An arginine projects from a loop of the target, a cytochrome c from Paenibacillus, offering a positive charge and a long side chain to pack against. Nearby lie a short helical stretch and a loop bearing isoleucine and proline.

Target sequence: MTGIVLIIAAVLTGCGSSTPLDGPEDVMRIYRTSCLSCHGTELQGRVGEQTNLQQVGNRLSEEDIRTRIEQGGDIMPDFKSKLKPEEIEALAAWLADKH

Starting binder: DEEEKREIIEENLKNFFWPVDRLLRRRRRRRRRRRGGPEGEEEEEEEEIEYMLQELFEDLFEETGMSRSERREFMAEIRELLREWRRRRRRRRQ

Here is the predicted structure of the unmutated complex.
Amino acid sequence: MTGIVLIIAAVLTGCGSSTPLDGPEDVMRIYRTSCLSCHGTELQGRVGEQTNLQQVGNRLSEEDIRTRIEQGGDIMPDFKSKLKPEEIEALAAWLADKH
Amino acid sequence: DEEEKREIIEENLKNFFWPVDRLLRRRRRRRRRRRGGPEGEEEEEEEEIEYMLQELFEDLFEETGMSRSERREFMAEIRELLREWRRRRRRRRQ
Repeated sequence: MTGIVLIIAAVLTGCGSSTPLDGPEDVMRIYRTSCLSCHGTELQGRVGEQTNLQQVGNRLSEEDIRTRIEQGGDIMPDFKSKLKPEEIEALAAWLADKH
Repeated sequence: DEEEKREIIEENLKNFFWPVDRLLRRRRRRRRRRRGGPEGEEEEEEEEIEYMLQELFEDLFEETGMSRSERREFMAEIRELLREWRRRRRRRRQ
């Protein structure tokens, strides 16, 4: 019994850098569907520097991120009618932890 | 699973062109005021768009776990989307 648990633990620790989408699965599904095209799987940004989300938690508060997602901006569409408020809050919380 | 993969790809294609078109319109307005080399910059924009689109599909293929044969089929569709987008840009230029 003990050897099986150790094997599972070793397998789970091997893959961190290849999956930067490390948040809750429901949040990651939303990101892949609605955000990935402009922001990328590594949060690197695809449509100019203003779409880079790497370390966004160092630049914007969680509330600022939430407002940006809700209202949109220059080239970013608003998501207020497309996503539920709790979905937007979960995205903002996940992004705010990016340092 | 396969239907979900296709939905993710289709939604990302829709979401890609809207902000890109707005960005390029803003850049073209600035260039016309300056009157500097518009033809060279347009070729650079097309190369940039092609690179962004290729990068997007590589990301989507990785996230959806597509087989090599599925990727080949989508690459043909991507090339057609690029040709159509180039034709639309030429029409707007004229």

That arginine is the target's R46, which faces the binder's second helix, while the binder's first helix runs from the target's R29 to its D74. All structures and outcomes here come from computation, and none has been confirmed by experiment. Each round mutates the reference, meaning the best binder so far.

## Round 1

Following E4Q, R26F and L60K, how does the binder compare with the reference?

Prediction: It binds far worse, and the mutations are dropped. On the first helix, E4 and R26 form salt bridges with the target's R29 and D74; on the second, L60 packs against the target's L36. The variant has no reliable pose. Removing the charge pairs or placing a charge beside leucine could each contribute.

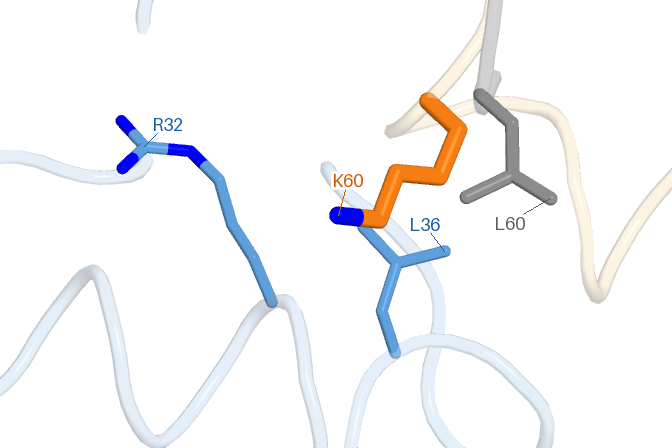
L60K near the target's R32 and L36, overlaid on the earlier pose, with the old side chain gray, the new one orange and target residues blue. Throughout, dashed lines are the polar contacts of just the one model drawn; the text counts only contacts that most of the models share.

## Round 2

True or false: the W18Y, E63Q variant binds less tightly than the reference.

Prediction: False; it binds more tightly and becomes the reference. Tyrosine, like tryptophan, lays an aromatic ring against the target's P77. Q63 still rests on the target's R32 and T41 but gives up the salt bridge to R32, while the binder's R22 gains contact with the target's I75. Neither mutation can be credited alone.

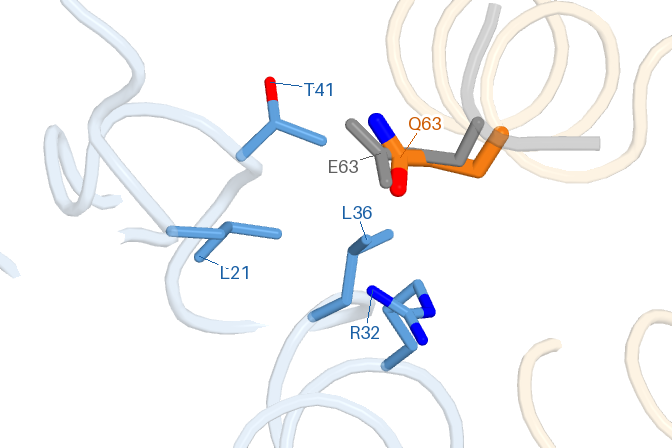
E63Q with the target's L21, R32, L36 and T41.

## Round 3

Are N12M, E55L and D59I together harmful or helpful to the complex?

Prediction: Very harmful, so they are discarded, and no dependable pose emerges. In the reference, N12 hydrogen-bonds to the backbone of the target's R32 and S37, D59 pairs with the target's R46, and E55 grazes that arginine. Hydrophobic replacements cannot reproduce these polar interactions, a plausible cause of the loss.

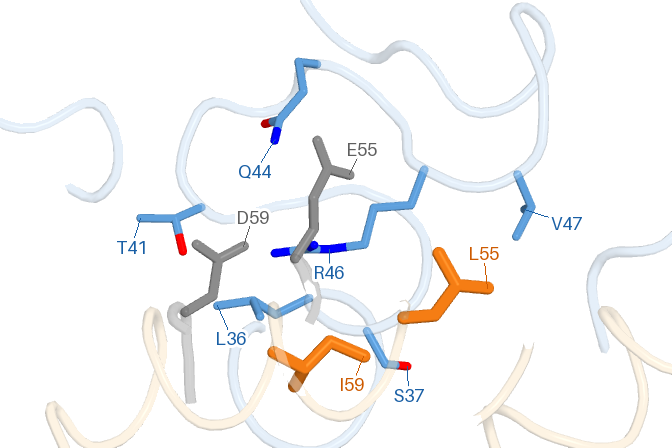
D59I and E55L near the target's S37, T41 and R46.

## Round 4

Do E11I and L60M disrupt association with the target?

Prediction: Yes, association is weakened, and the reference stands. I11 only brushes the target's T33, where E11 packs, and M60 loses leucine's steady contact with the target's L36. The binder's Q63 gains a hydrogen bond to the target's R32, apparently too little to offset the looser packing.

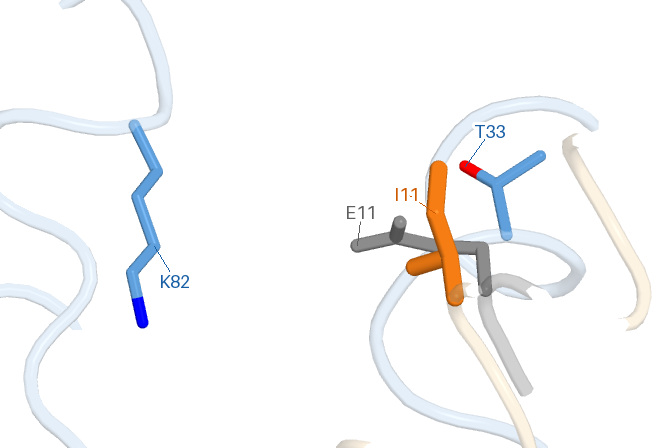
E11I with the target's T33 and K82.

## Round 5

Is the F16A, V20A, E55S variant a stronger binder than the reference, or a weaker one?

Prediction: A weaker one, with an uncertain pose, and it is set aside. In the reference, F16 lightly touches the target's S37, R46 and V47, V20 sits against V47, and E55 skims R46. Shortening all three may leave this patch poorly covered, though their separate effects are unresolved.

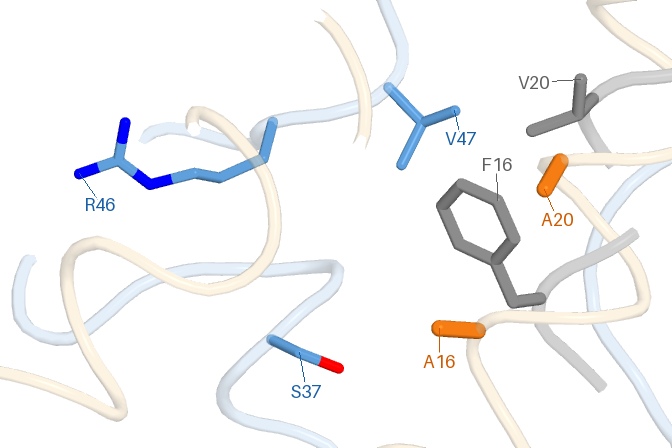
F16A and V20A with the target's S37, R46 and V47.

## Round 6

Is the interaction likely to be reinforced by M52Q?

Prediction: No, it is likely left as is, and the reference keeps methionine. Both side chains lie against the target's R46 from the second helix. Their similar reach may explain why the polar amide serves about equally well.

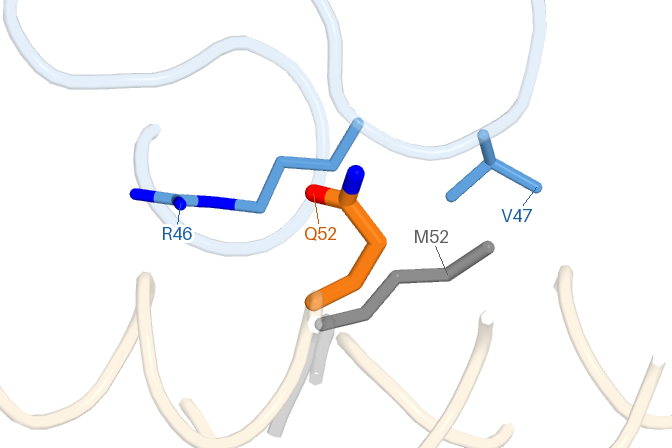
M52Q with the target's R46 and V47.

## Round 7

After E11Y and E55I, how does binding compare with the reference?

Prediction: It is far worse, and neither mutation is kept. E11's packing on the target's T33 and E55's faint contact with the target's R46 give way to a complex that cannot be modelled with confidence. Both mutations remove negative charge, which may matter at a site rich in arginine.

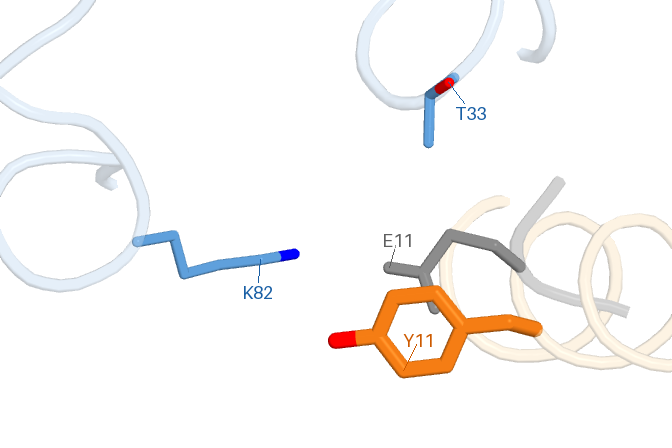
E11Y, overlaid on the earlier pose, near the target's T33 and K82.

## Round 8

True or false: the E55M variant binds less tightly than the reference.

Prediction: True, and it is rejected. This single change leaves the pose in doubt, although E55 hardly touches the target's R46. Direct contact explains little here; the carboxylate may attract the arginine from a distance. Losing it could also have contributed in rounds 3, 5 and 7.

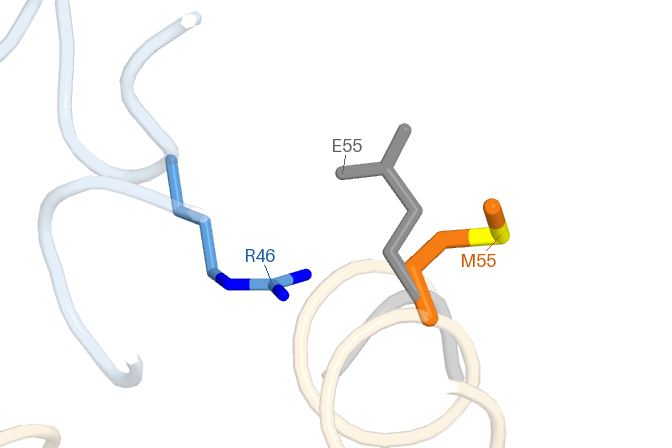
E55M beside the target's R46.

## Round 9

Do E11D, N12Y and L56I help or harm the complex?

Prediction: They harm it greatly and are dropped, with no trustworthy pose. Aspartate shortens the side chain that meets the target's T33, and isoleucine reshapes the one against the target's S37 and R46. Tyrosine replaces N12's compact amide with a ring that may be too bulky to bond to the nearby target backbone.

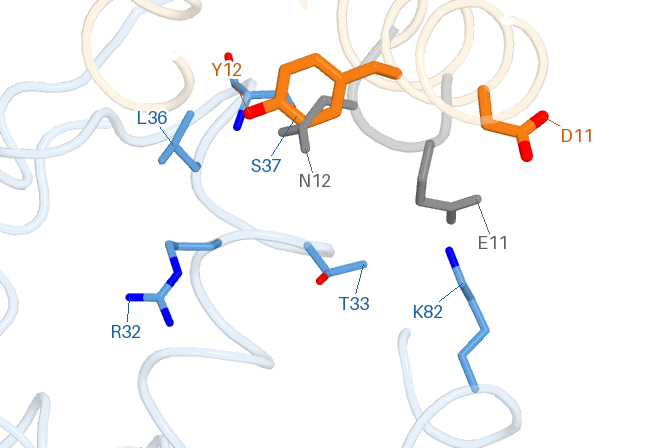
N12Y and E11D, overlaid on the earlier pose, near the target's R32, T33 and S37.

## Round 10

Is association disrupted by I8V, I49V and M52Q?

Prediction: No, it is promoted, and this variant becomes the reference. V8 just reaches the target's R32 and T33, where I8 has no steady contact. Position 49 stays clear of the target, and Q52 keeps methionine's packing on the target's R46. The binder's L56 gains the target's L36, while its R22 loses the target's I75. Since M52Q alone is neutral, the gain probably involves one or both valines.

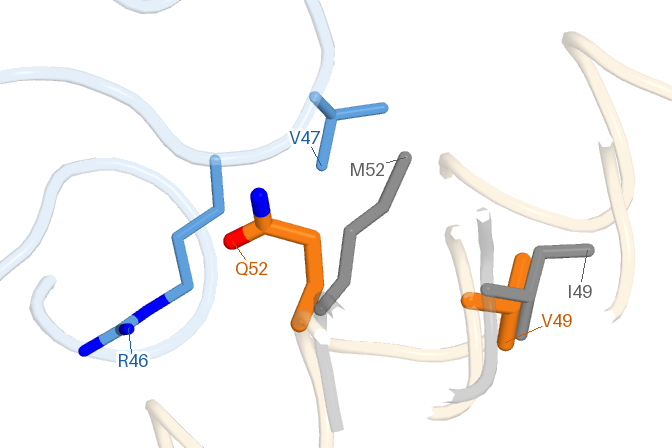
M52Q and I49V with the target's R46 and V47.

## Round 11

Which better describes the E11M, Y18I, Q52D variant: stronger than the reference, or weaker?

Prediction: Much weaker, without a credible pose, so it is discarded. The replaced residues rest on the target's T33, P77 and R46, respectively. Isoleucine lacks a flat ring to cover proline, aspartate has less reach than glutamine, and methionine removes a charge; any of these might be responsible.

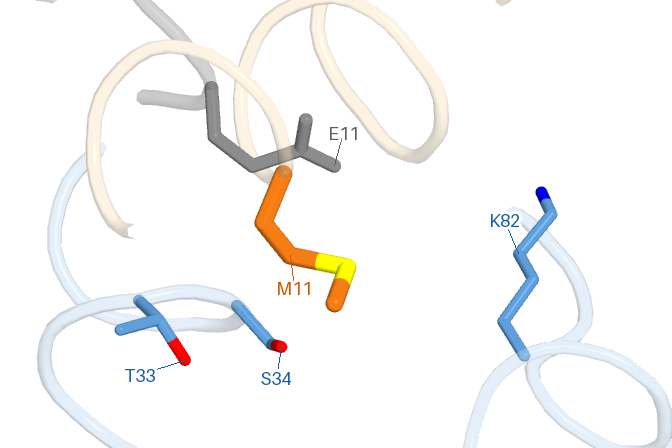
E11M with the target's T33, S34 and K82.

## Round 12

Is P19S likely to reinforce the interaction?

Prediction: Yes, greatly, and it is carried forward. P19, within the first helix, packs against the target's C38 and I75; serine instead hydrogen-bonds to the backbone of I75. The binder's N12 adds a backbone hydrogen bond to the target's S37, and its F16 settles onto the target's R46 and V47, although its L60 leaves the target's L36. Serine supplies a hydroxyl and restores the backbone NH that proline lacks, which may let the helix seat better.

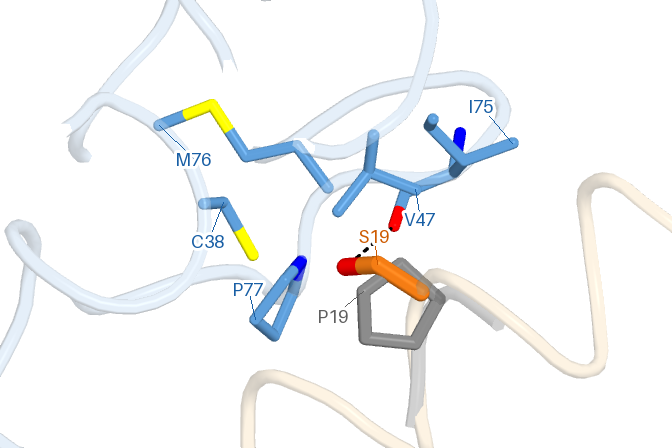
P19S with the target's C38, V47, I75, M76 and P77.

## Round 13

With V20A and E73V, how does the binder compare with the reference?

Prediction: It binds comparably, and neither change is adopted. A20 retains only a trace of valine's contact with the target's V47, while the binder's F16 gains the target's S37, perhaps compensating. Position 73, on the third helix, has no steady target contact either way.

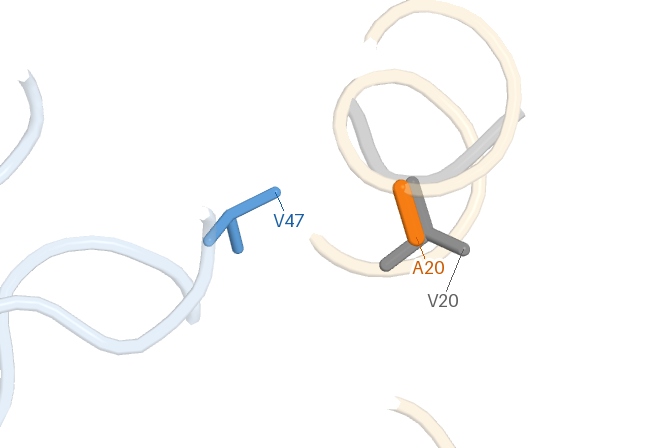
V20A beside the target's V47.

## Round 14

True or false: L13M, V20A and L56V make the binder hold less tightly than the reference.

Prediction: False; it holds more tightly and becomes the reference. Position 13 stays off the target, A20 grazes the target's V47, and V56 keeps the target's S37 but releases R46. The binder's F16 also trades R46 for S37, its N12 adds a hydrogen bond to S37, and its V8 packs against the target's T33. Smaller side chains may allow a closer fit around S37, but no single mutation earns the credit.

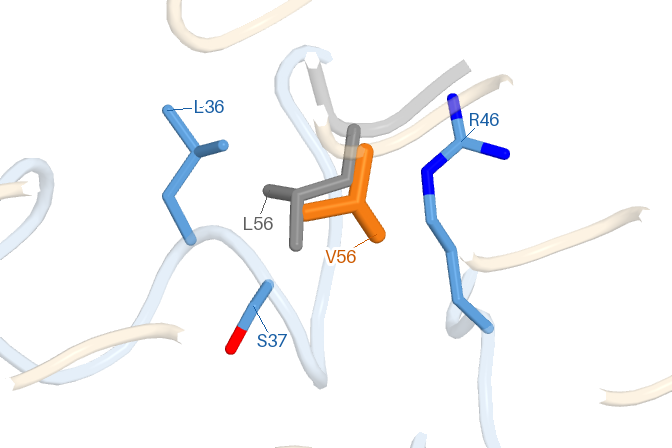
L56V with the target's L36, S37 and R46.

## Round 15

Are L24M and R26K harmful or helpful?

Prediction: Neither; they are roughly neutral and are not kept. Lysine preserves the salt bridge to the target's D74 without arginine's additional packing, suggesting that charge is the useful feature. Position 24 makes no lasting target contact before or after.

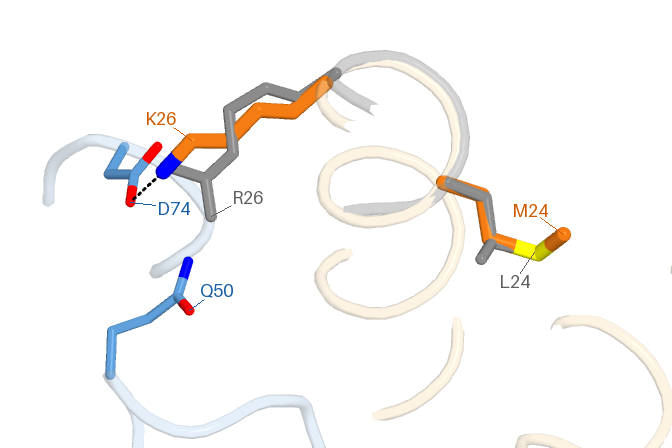
R26K and L24M with the target's Q50 and D74.

## Round 16

Do F17N and E42H disrupt the binder's association with the target?

Prediction: Yes, association suffers, and the reference is unchanged. Neither position steadily touches the target, before or after, and the binder's Y18 even gains the target's I75 and M76. The contacts do not explain this loss.

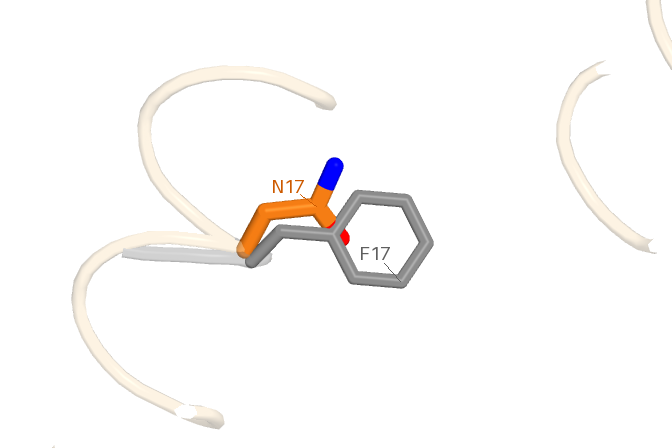
F17N, with no target residue close enough to be drawn.

## Round 17

Does the combination of E4S, E11Y and R22M give a stronger or a weaker binder?

Prediction: A weaker one, which is dropped. S4 loses glutamate's slight contact with the target's R29, while M22 packs on the target's I75 as R22 does in the reference. Y11 leaves the target's T33 for S34, F79 and K82. Meanwhile, the binder's N12 and N15 lose hydrogen bonds to the target backbone at R32 and S34, so the ring's new contacts may come at their expense.

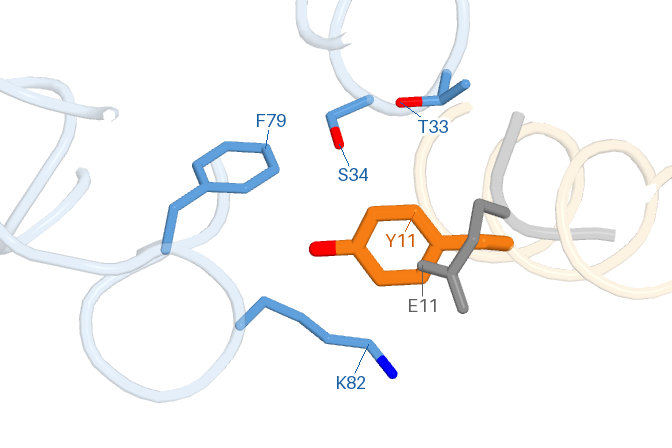
E11Y with the target's T33, S34, F79 and K82.

## Round 18

Are R26K and S69A likely to strengthen the interaction?

Prediction: No, they likely leave it as is, and the reference stays. K26 again sheds arginine's packing while pairing with the target's D74. Position 69, on the third helix, is outside the interface as serine or alanine.

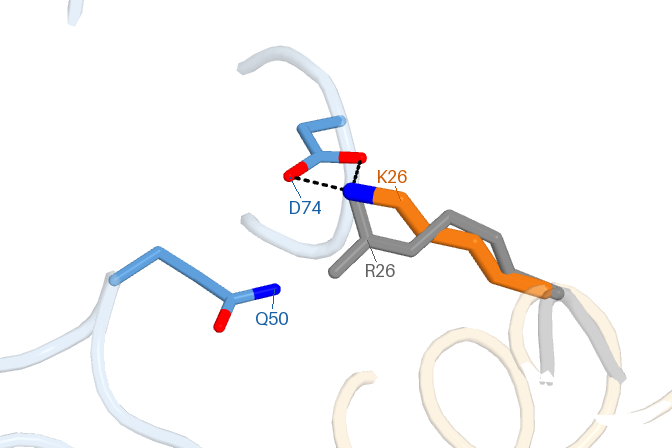
R26K with the target's Q50 and D74.

## Round 19

Following R26K and P38T, how does binding compare with the reference?

Prediction: It is about equal, and neither mutation is retained. The salt bridge to the target's D74 again survives with lysine. Binder position 38 lies in a loop with no steady target contact as either residue.

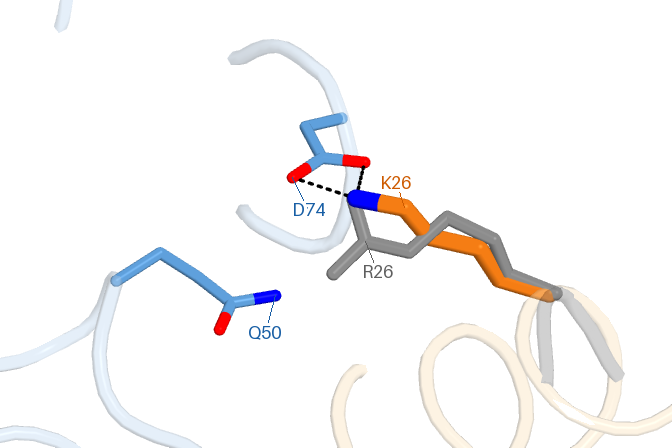
R26K near the target's D74 and Q50.

## What the target wants

The best design comes from round 14: DEEEKREVIEENMKNFFYSADRLLRRRRRRRRRRRGGPEGEEEEEEEEVEYQLQEVFEDLFEQTGMSRSERREFMAEIRELLREWRRRRRRRRQ

It carries I8V, L13M, W18Y, P19S, V20A, I49V, M52Q, L56V and E63Q. Its interface is confidently modelled, and it is predicted to bind far better than the start.

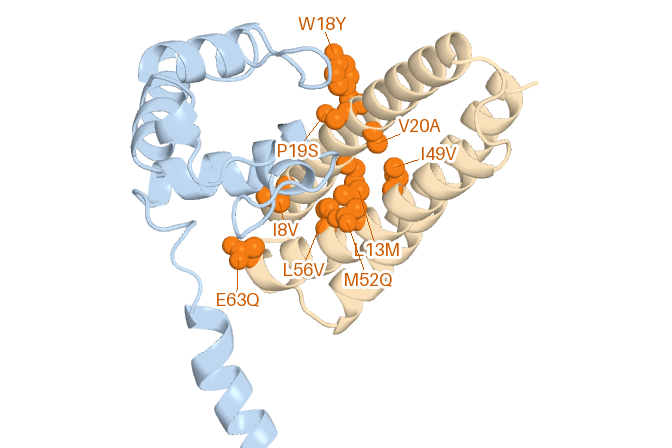
The final complex, with the target pale blue, the binder pale orange and side chains that differ from the start as orange spheres.

On the binder's first helix, the predictions favor small polar groups that bond to the target backbone: N12 at the target's R32, T33 and S37, N15 at S34, and S19 at I75. Serine in place of proline at 19 is the clearest single gain. Around these, the binder's V8 and E11 meet the target's T33, aromatic F16 and Y18 cover the target's V47 and P77, and L23 lies against the target's V47 and I75. Either arginine or lysine at 26 pairs with the target's D74.

On the second helix, the predictions favor surrounding the target's R46 with Q52, E55 and the salt-bridging D59. The binder's compact V56 meets the target's S37, L60 meets the target's L36, and neutral Q63 suffices against the target's R32 and T41.

The models argue against proline at binder position 19 and against removing the acid at 55. They also disfavor bulky replacements for N12 and substitutions at E11 or L60, although that evidence comes only from combined mutations.